Nanobody variants against an archaeal cyclophilin TM1367-like domain-containing protein

The nanobody covered a surface of loops and adjoining strands on its target, a cyclophilin TM1367-like domain-containing protein from Archaea. The patch mixed hydrophobic side chains with polar and charged ones. All structures and effects on binding described here were computed by a structure prediction model, so they are plausible estimates and not measurements.

Target sequence: MEIRGKAKITCDLKRHLSPRTVGTIMRSLPLEGHAHLLGKSILYFETSVDSGIERSRTEFKKGDVAFLPSTGSICFFLNDTVFAKTMTPIGKLDGDVESLKDAKSGDVLCVYEDTA

Starting nanobody: EVQLVESGGGLVQAGGSLRLFCAASGFISSIFLIAWLRQAPGKRREWVAYINSDDYINYADSVRDRFTISRDNAKNTVSLQMNSLKPEDTAIYFCAAVEELGIVVNGDSNVGVHWGQGTQVTVSS

Here is the predicted structure of the unmutated complex.
């Protein structure tokens, strides 16, 4: 995952967390969109990925990555957070999560396979 | 606007039980999660239980198996049954209504949250 022109961090998508959703996301890479911030806790962008509810929960820890089916959003958790709606767990960030806190609304987020 | 009124607090001896109620009114269709939080003197506010619009329920470890959250959609109320109360449960208990893209965290960085006035729970040893 990359904030274009600002930061790059490894995003480990973990198929065992949500096999259907992670599989669909991986087949859709690369993905990009405009950054949105929810307080100081969630950095996210909307995608066109369509996957239903899978193994969803509302509670996530700093460094977690989740998918929100209602908007097709990929969400990066910057703090331990309870979100109002359920999200599908899809992976974890590996690296300096604090580097993402400098993201601003309107920045471009890119998720791409590291072998390209 | 969403309005919340808590009730049911009071003084109880250790090992006792209380049931808190949170009545919601106003634009309740905008609410996606109801949480109970508590704040003891000198401590940060912490969540203890929540229930969302999909009936997903969770509890903080300190209250798991002792507290039960439930919702009555016909009356727009959420309740918290607190059993086996301990002096450590002494706090002001707040009901919080969380909007669609709202978040609840421990401390004061919550987003999209409507708060009740709080109700005091005191557990004597």
């Amino acid at each position: 995952m990359e904030i274009r022109g600002k930061a790059k961090i490894t995003c480990d998508l973990k198929r065992h967390l949500s096999p259907r959703t992670v599989g669909t996301i991986m087949r859709s890479l690369p993905l990009e969109g405009h950054a949105h911030l929810l307080g100081k806790s969630i950095l996210y962008f909307e995608t066109s990925v369509d996957s239903g509810i899978e193994r969803s929960r509302t509670e996530f820890k700093k460094g977690d990555v989740a998918f929100l089916p209602s908007t097709g959003s990929i969400c990066f958790f910057l703090n331990d957070t309870v979100f109002a709606k359920t999200m599908t767990p899809i992976g974890k960030l590996d690296g300096d999560v604090e580097s993402l806190k400098d993201a601003k609304s309107g920045d471009v987020l890119c998720v791409y396979e590291d072998t390209a | 606007e969403v309005q919340l009124v808590e009730s049911g607090g009071g003084l109880v001896q250790a090992g006792g039980s209380l049931r808190l109620f949170c009545a919601a009114s106003g634009f309740i269709s905008s609410i996606f999660l109801i949480a109970w939080l508590r704040q003891a003197p000198g401590k940060r506010r912490e969540w203890v239980a929540y229930i969302n619009s999909d009936d997903y329920i969770n509890y903080a470890d300190s209250v798991r198996d002792r507290f039960t959250i439930s919702r009555d959609n016909a009356k727009n109320t959420v309740s918290l049954q607190m059993n086996s109360l301990k002096p450590e449960d002494t706090a002001i208990y707040f009901c919080a209504a969380v909007e669609e893209l709202g978040i609840v965290v421990n401390g004061d960085s919550n987003v999209g949250v409507h708060w009740g006035q709080g109700t005091q729970v005191t557990v004597s040893s």

Residues are numbered sequentially along each chain, not by an antibody scheme. In the starting model, the binder's CDR3 lay along the target loop from Thr81 to Lys85 and reached target Leu38. CDR1 met the same loop, while CDR2 and framework Trp47 lay by target Thr58, Glu59 and Val82. Each design was made from, and compared with, the best one so far, called the parent.

1. Mutating leucine 101 to phenylalanine in CDR3 gave a better predicted binder. Both side chains rested against target Phe83, so the partner did not change. An aromatic ring offers a broader, flatter face than leucine, which probably suited the target's ring better. This design became the parent.

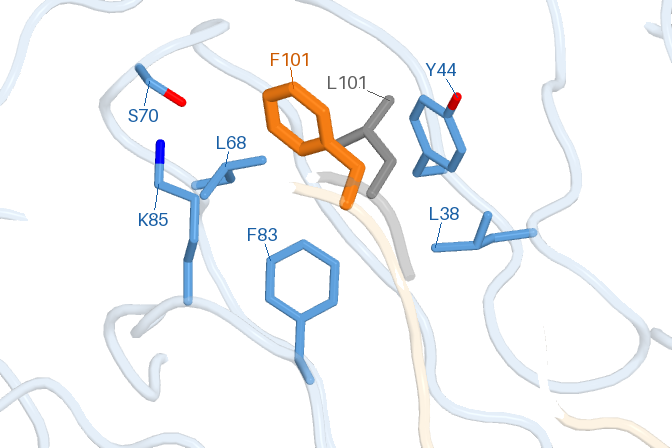
Leucine 101 to phenylalanine near target Leu68 and Phe83, with the old side chain gray, the new one orange and target residues blue. Each close-up shows one of several predicted models, with close polar atoms joined by dashes; the text follows the consensus of the predictions, so the two can differ.

2. Leucine 33 to methionine in CDR1 and tyrosine 56 to isoleucine in CDR2 were together computed to be favorable. Leu33 had touched only target Ala84, whereas the longer, more flexible methionine also reached Val82. Position 56 stayed peripheral, with isoleucine grazing target Thr86 as well as Thr58. Binder Phe32 also gained a contact with target Lys85. Fuller coverage of that loop may explain the gain, though neither mutation was tested alone. Both were carried forward.

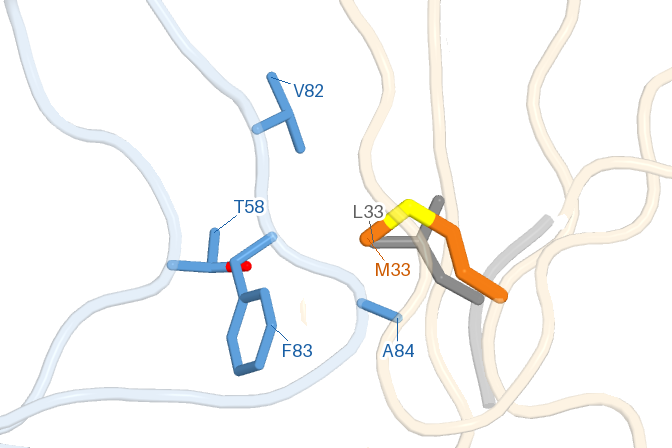
Leucine 33 to methionine, with target Thr58, Val82, Phe83 and Ala84.

3. With glycine 102 to leucine and serine 109 to arginine, both in CDR3, the design was predicted to bind far worse. It could not be placed reliably on the target. In the parent, Gly102 made a main-chain hydrogen bond with the backbone of target Ala84, and Ser109 lay against target Lys40. Leucine may have disturbed the backbone pairing, and arginine would have brought a positive charge beside a lysine. Neither was kept.

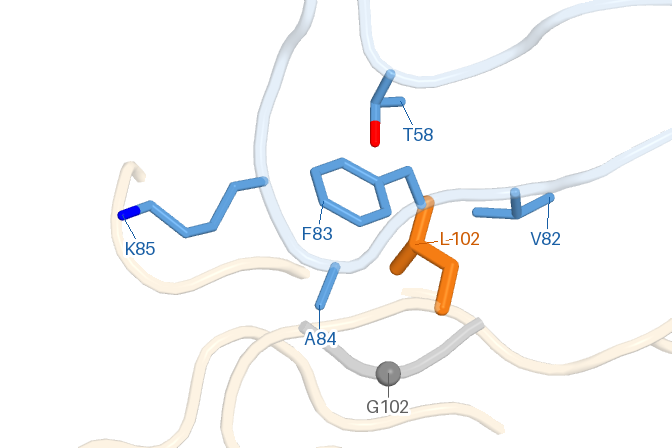
Glycine 102 to leucine, laid onto the parent's pose, near target Val82, Phe83, Ala84 and Lys85.

4. Glycine 102 to asparagine, on its own, was expected to hurt binding greatly. No dependable complex emerged in which to check the hydrogen bond to target Ala84. Because that bond needs no side chain, the likely problem was having one at all: glycine allows close approaches and backbone angles that other residues resist. The same reasoning would fit the leucine in design 3. Gly102 stayed.

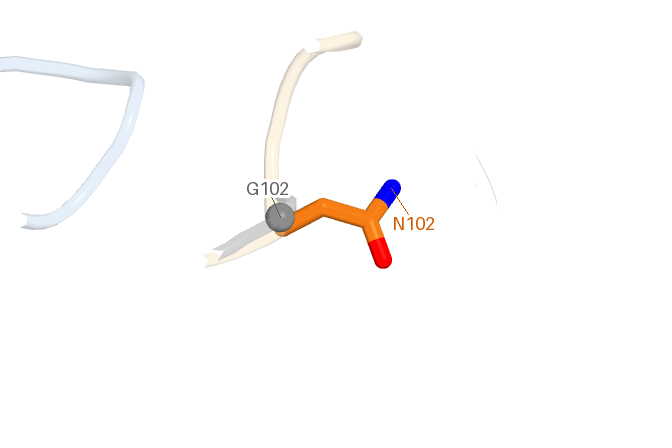
Glycine 102 to asparagine, with no target residue close enough to be drawn.

5. Returning phenylalanine 101 to leucine while changing serine 109 to isoleucine produced a much poorer predicted binder. The parent's residues had met target Phe83 and Lys40, respectively, but the variant had no convincing binding position. Leu101 had supported a complex in the starting design, so suspicion fell partly on the branched, nonpolar isoleucine beside a charged target residue. The parent was unchanged.

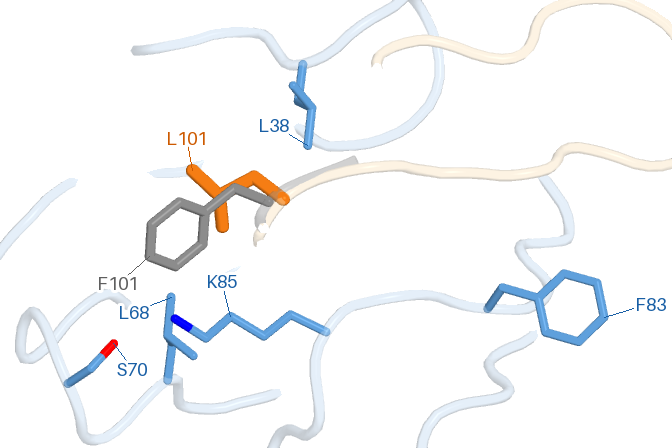
Phenylalanine 101 to leucine, with target Leu38, Leu68, Ser70, Phe83 and Lys85.

6. The single CDR3 mutation isoleucine 103 to tryptophan was computed to be strongly unfavorable. Ile103 had nestled among target Leu38, Thr81 and Phe83, bridging a strand and a loop. With tryptophan, the model no longer settled on a complex. The large, rigid indole was probably too much for this space, right beside the backbone pairing at binder Gly102. It was dropped.

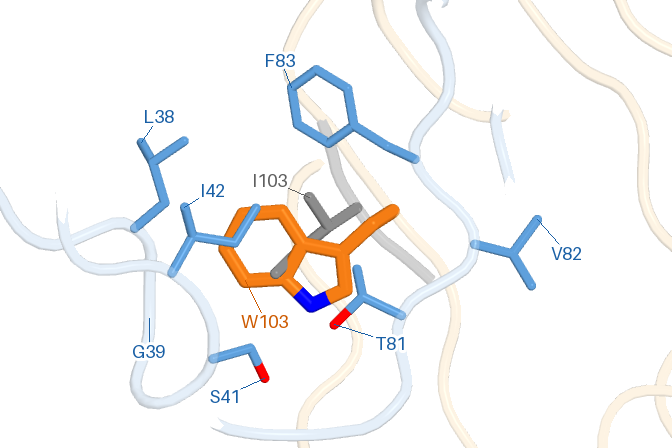
Isoleucine 103 to tryptophan among target Leu38, Ile42, Thr81 and Phe83.

7. Tyrosine 50 to isoleucine in CDR2, with phenylalanine 101 to tyrosine and valine 104 to tyrosine in CDR3, was expected to hurt severely. In the parent, Tyr50 lay against target Thr58, Glu59 and Val82 and hydrogen-bonded to Glu59. Binder Phe101 met target Phe83, and binder Val104 paired its backbone with that of target Val82. Isoleucine lacks the hydroxyl of Tyr50, and losing valine may have unsettled an extended stretch of backbone. With no trustworthy structure, the cause remained open, and the design was set aside.

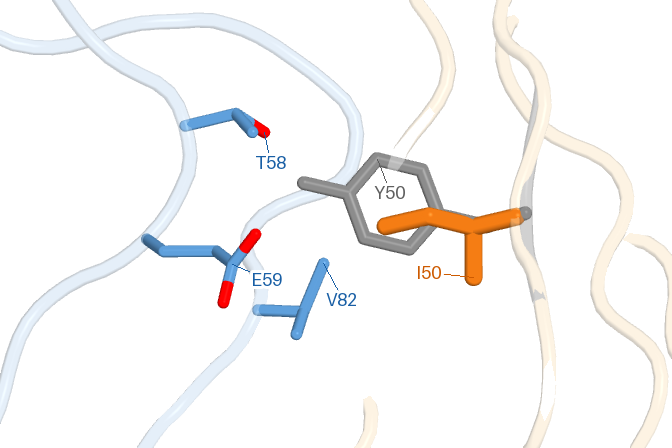
Tyrosine 50 to isoleucine, laid onto the parent's pose, with target Thr58, Glu59 and Val82.

8. A design combining isoleucine 56 to glutamine and asparagine 58 to lysine in CDR2 with valine 105 to tyrosine in CDR3 was predicted to bind much worse. Ile56 had only brushed the target, but Asn58 had hydrogen-bonded to target Glu59, and Val105 had leaned on target Thr81. Lysine could in principle pair with the glutamate, yet no reliable arrangement appeared. Its length or the tyrosine's bulk may have been a poor fit. None of these mutations was retained.

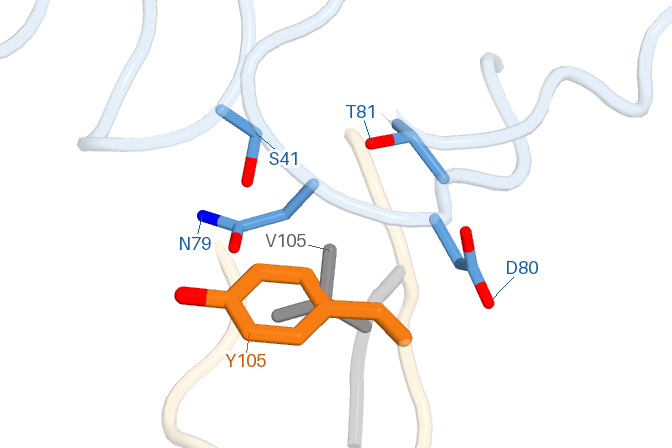
Valine 105 to tyrosine, with target Ser41, Asn79, Asp80 and Thr81.

9. Tyrosine 50 to serine plus valine 104 to glutamate made a far poorer predicted binder. Its placement was too uncertain to read contacts from. Serine is probably too small to span target Thr58, Glu59 and Val82 as the tyrosine had. Glutamate favors an extended backbone less than valine does, which could have weakened the pairing with target Val82. Either mutation might have been responsible, and the parent stood.

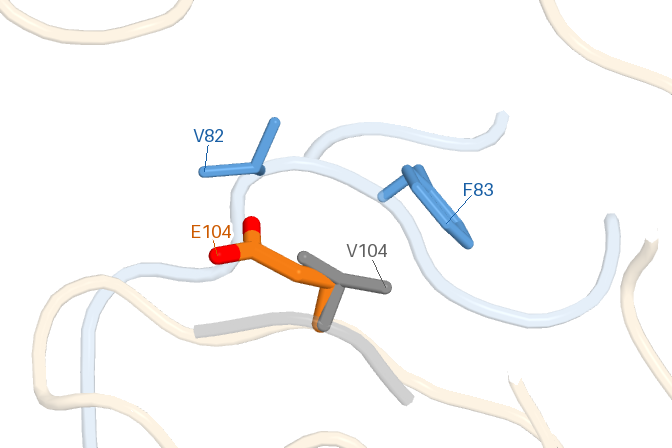
Valine 104 to glutamate beside target Val82 and Phe83.

10. Changing methionine 33 to leucine and isoleucine 103 to valine was computed to be highly unfavorable. Leu33 kept target Ala84 but lost Val82. Val103 still touched target Leu38, Thr81 and Phe83, and even added Ile42, so the contacts did not explain the size of the drop. Both shorter side chains may have filled their spaces less snugly. Met33 and Ile103 remained.

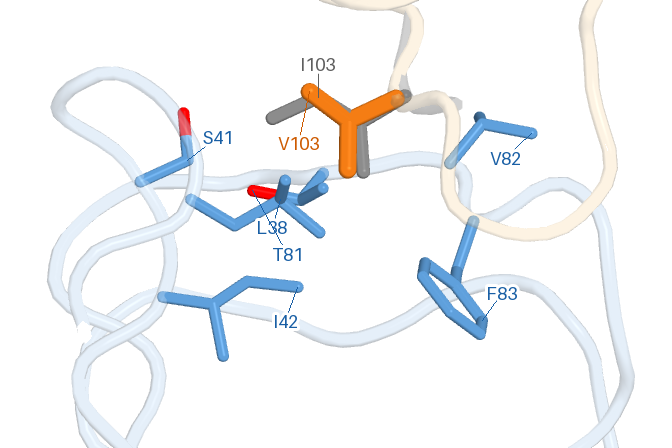
Isoleucine 103 to valine among target Leu38, Ile42, Thr81 and Phe83.

11. Serine 53 to threonine in CDR2 left predicted binding about the same. Neither residue made a lasting contact with the target, so the added methyl group presumably had little to act on. The parent kept its serine.

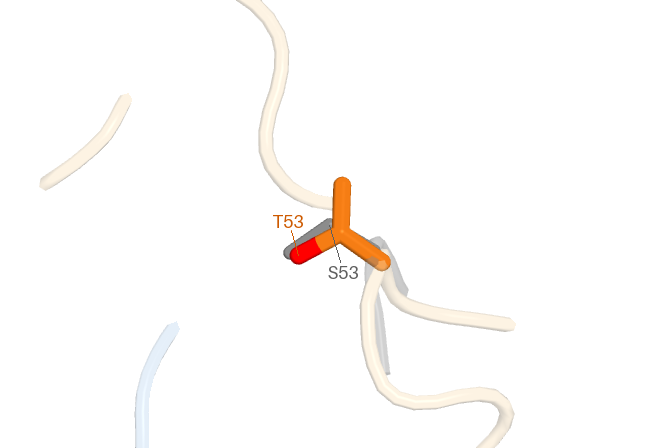
Serine 53 to threonine, with no target residue near enough to be shown.

12. With phenylalanine 101 to tyrosine, valine 105 to threonine and serine 109 to aspartate, all in CDR3, the design was predicted to bind better. Tyr101 kept target Phe83, reached Leu68 and hydrogen-bonded to Ser70. Thr105, similar in shape to valine, stayed against target Thr81. Where Ser109 had simply touched target Lys40, aspartate also met Gly39 and formed hydrogen bonds to the backbone of Lys40 and Ser41 and to the Ser41 side chain. A carboxylate suits such a cluster of donors near a lysine. The new polar bonds plausibly drove the gain, although no single mutation could be credited. This design became the parent, suggesting that Tyr101 had not been the main problem in design 7.

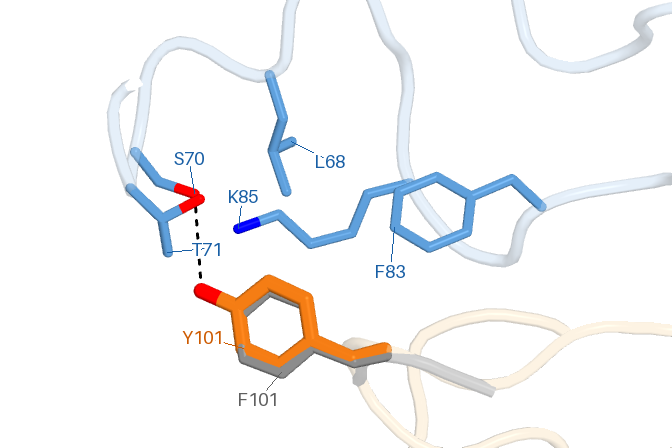
Phenylalanine 101 to tyrosine, with target Leu68, Ser70, Thr71, Phe83 and Lys85.

13. Tyrosine 50 to leucine in CDR2 and valine 111 to threonine in CDR3 were together computed to be roughly neutral. Leu50 held only target Val82, giving up Thr58 and Glu59. Thr111 merely skimmed target Leu38 and Gly39, whereas valine had sat against Leu38. Elsewhere, binder Phe32 lost target Lys85, and binder Val98 lost target Ala84. However, binder Asn52 gained a hydrogen bond to the Ala84 backbone, and binder Asn58 switched its bond from Glu59 to Thr58. These gains may have offset the losses. The parent was retained.

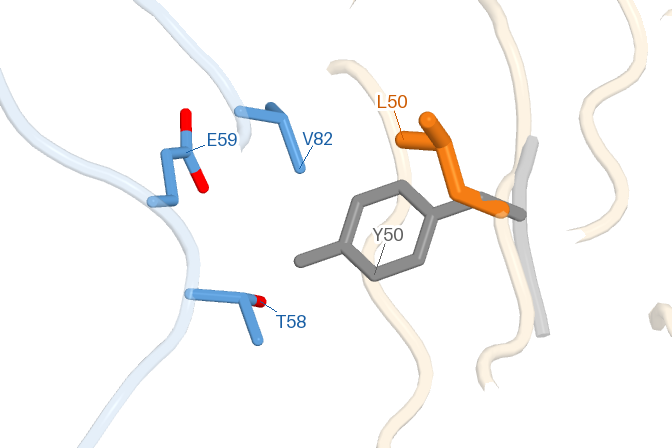
Tyrosine 50 to leucine, with target Thr58, Glu59 and Val82.

14. The CDR3 mutations glutamate 100 to tyrosine, isoleucine 103 to leucine and threonine 105 to histidine were expected to hurt a great deal. The model found no credible way to dock the variant. Tyrosine could not replace the salt bridge from Glu100 to target Lys85. Leucine changed the branching of the side chain among target Leu38, Thr81 and Phe83, and histidine added bulk by Thr81. Any of these could have contributed, and all were discarded.

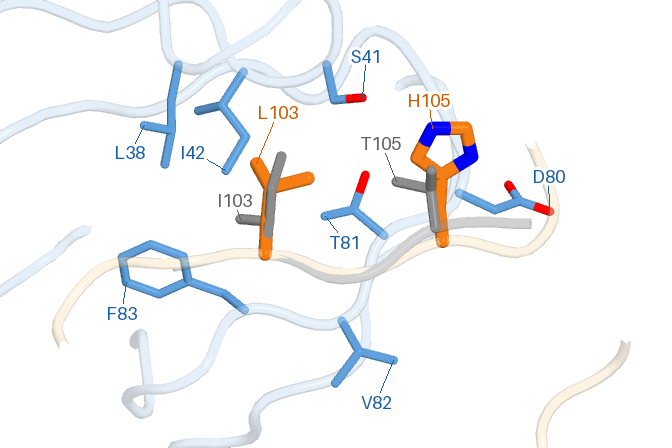
Isoleucine 103 to leucine and threonine 105 to histidine, near target Leu38, Ile42, Thr81 and Phe83.

15. Asparagine 58 to histidine in CDR2 yielded a much poorer predicted binder. Histidine preserved the hydrogen bond to target Glu59, but binder Tyr50 lost both its bond and its packing with that residue, and binder Trp47 lost target Val82. A new contact between binder Tyr101 and target Lys85 evidently did not compensate. The larger ring may have kept its own partner while displacing its neighbors. Asn58 was kept.

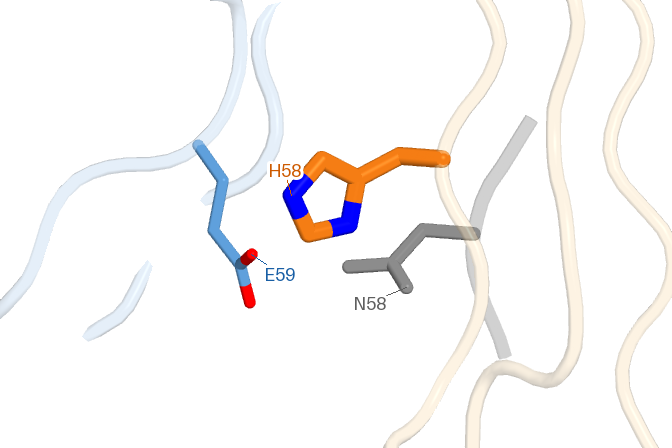
Asparagine 58 to histidine beside target Glu59.

Design 12 was the best overall, differing from the start by Met33, Ile56, Tyr101, Thr105 and Asp109. It was predicted to bind far better than the starting nanobody, with moderate confidence in the modelled interface.

Final nanobody: EVQLVESGGGLVQAGGSLRLFCAASGFISSIFMIAWLRQAPGKRREWVAYINSDDIINYADSVRDRFTISRDNAKNTVSLQMNSLKPEDTAIYFCAAVEEYGIVTNGDDNVGVHWGQGTQVTVSS

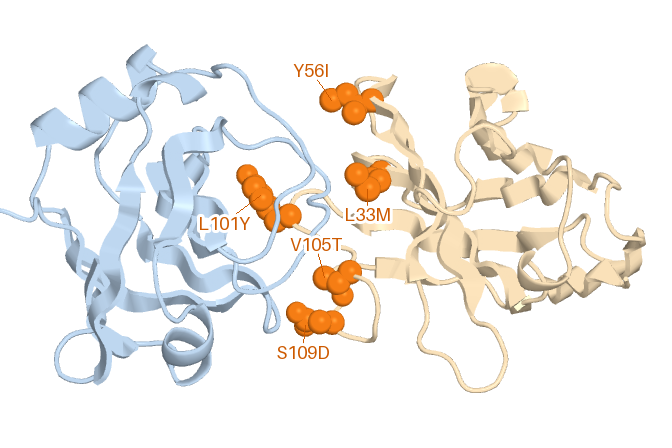
The whole final complex, with the target pale blue, the binder pale orange and side chains that differ from the start as orange spheres.

Against this target, the predictions favored a CDR3 that pairs its backbone with target Val82 and Ala84 through binder Val104 and Gly102, with Ile103 fitted among target Leu38, Thr81 and Phe83. Around that core, they favored an aromatic residue at binder position 101 against target Phe83, with tyrosine also able to reach Ser70. The best combination had aspartate at 109 for target Lys40 and Ser41, methionine at 33 across target Val82 and Ala84, glutamate at 100 for target Lys85, and a small branched residue at 105. Binder Trp47, Tyr50 and Asn58 held the patch around target Glu59, although leucine at 50 was tolerated alongside threonine at 111. Threonine at 53 made little difference.

The clearest changes to avoid, each computed to be unfavorable alone, were asparagine at 102, tryptophan at 103 and histidine at 58, all larger than the residues they replaced. Less directly, combined mutations argued against arginine or isoleucine at 109, valine or leucine at 103, rings at 105, serine or isoleucine at 50, and replacing Glu100 or Val104.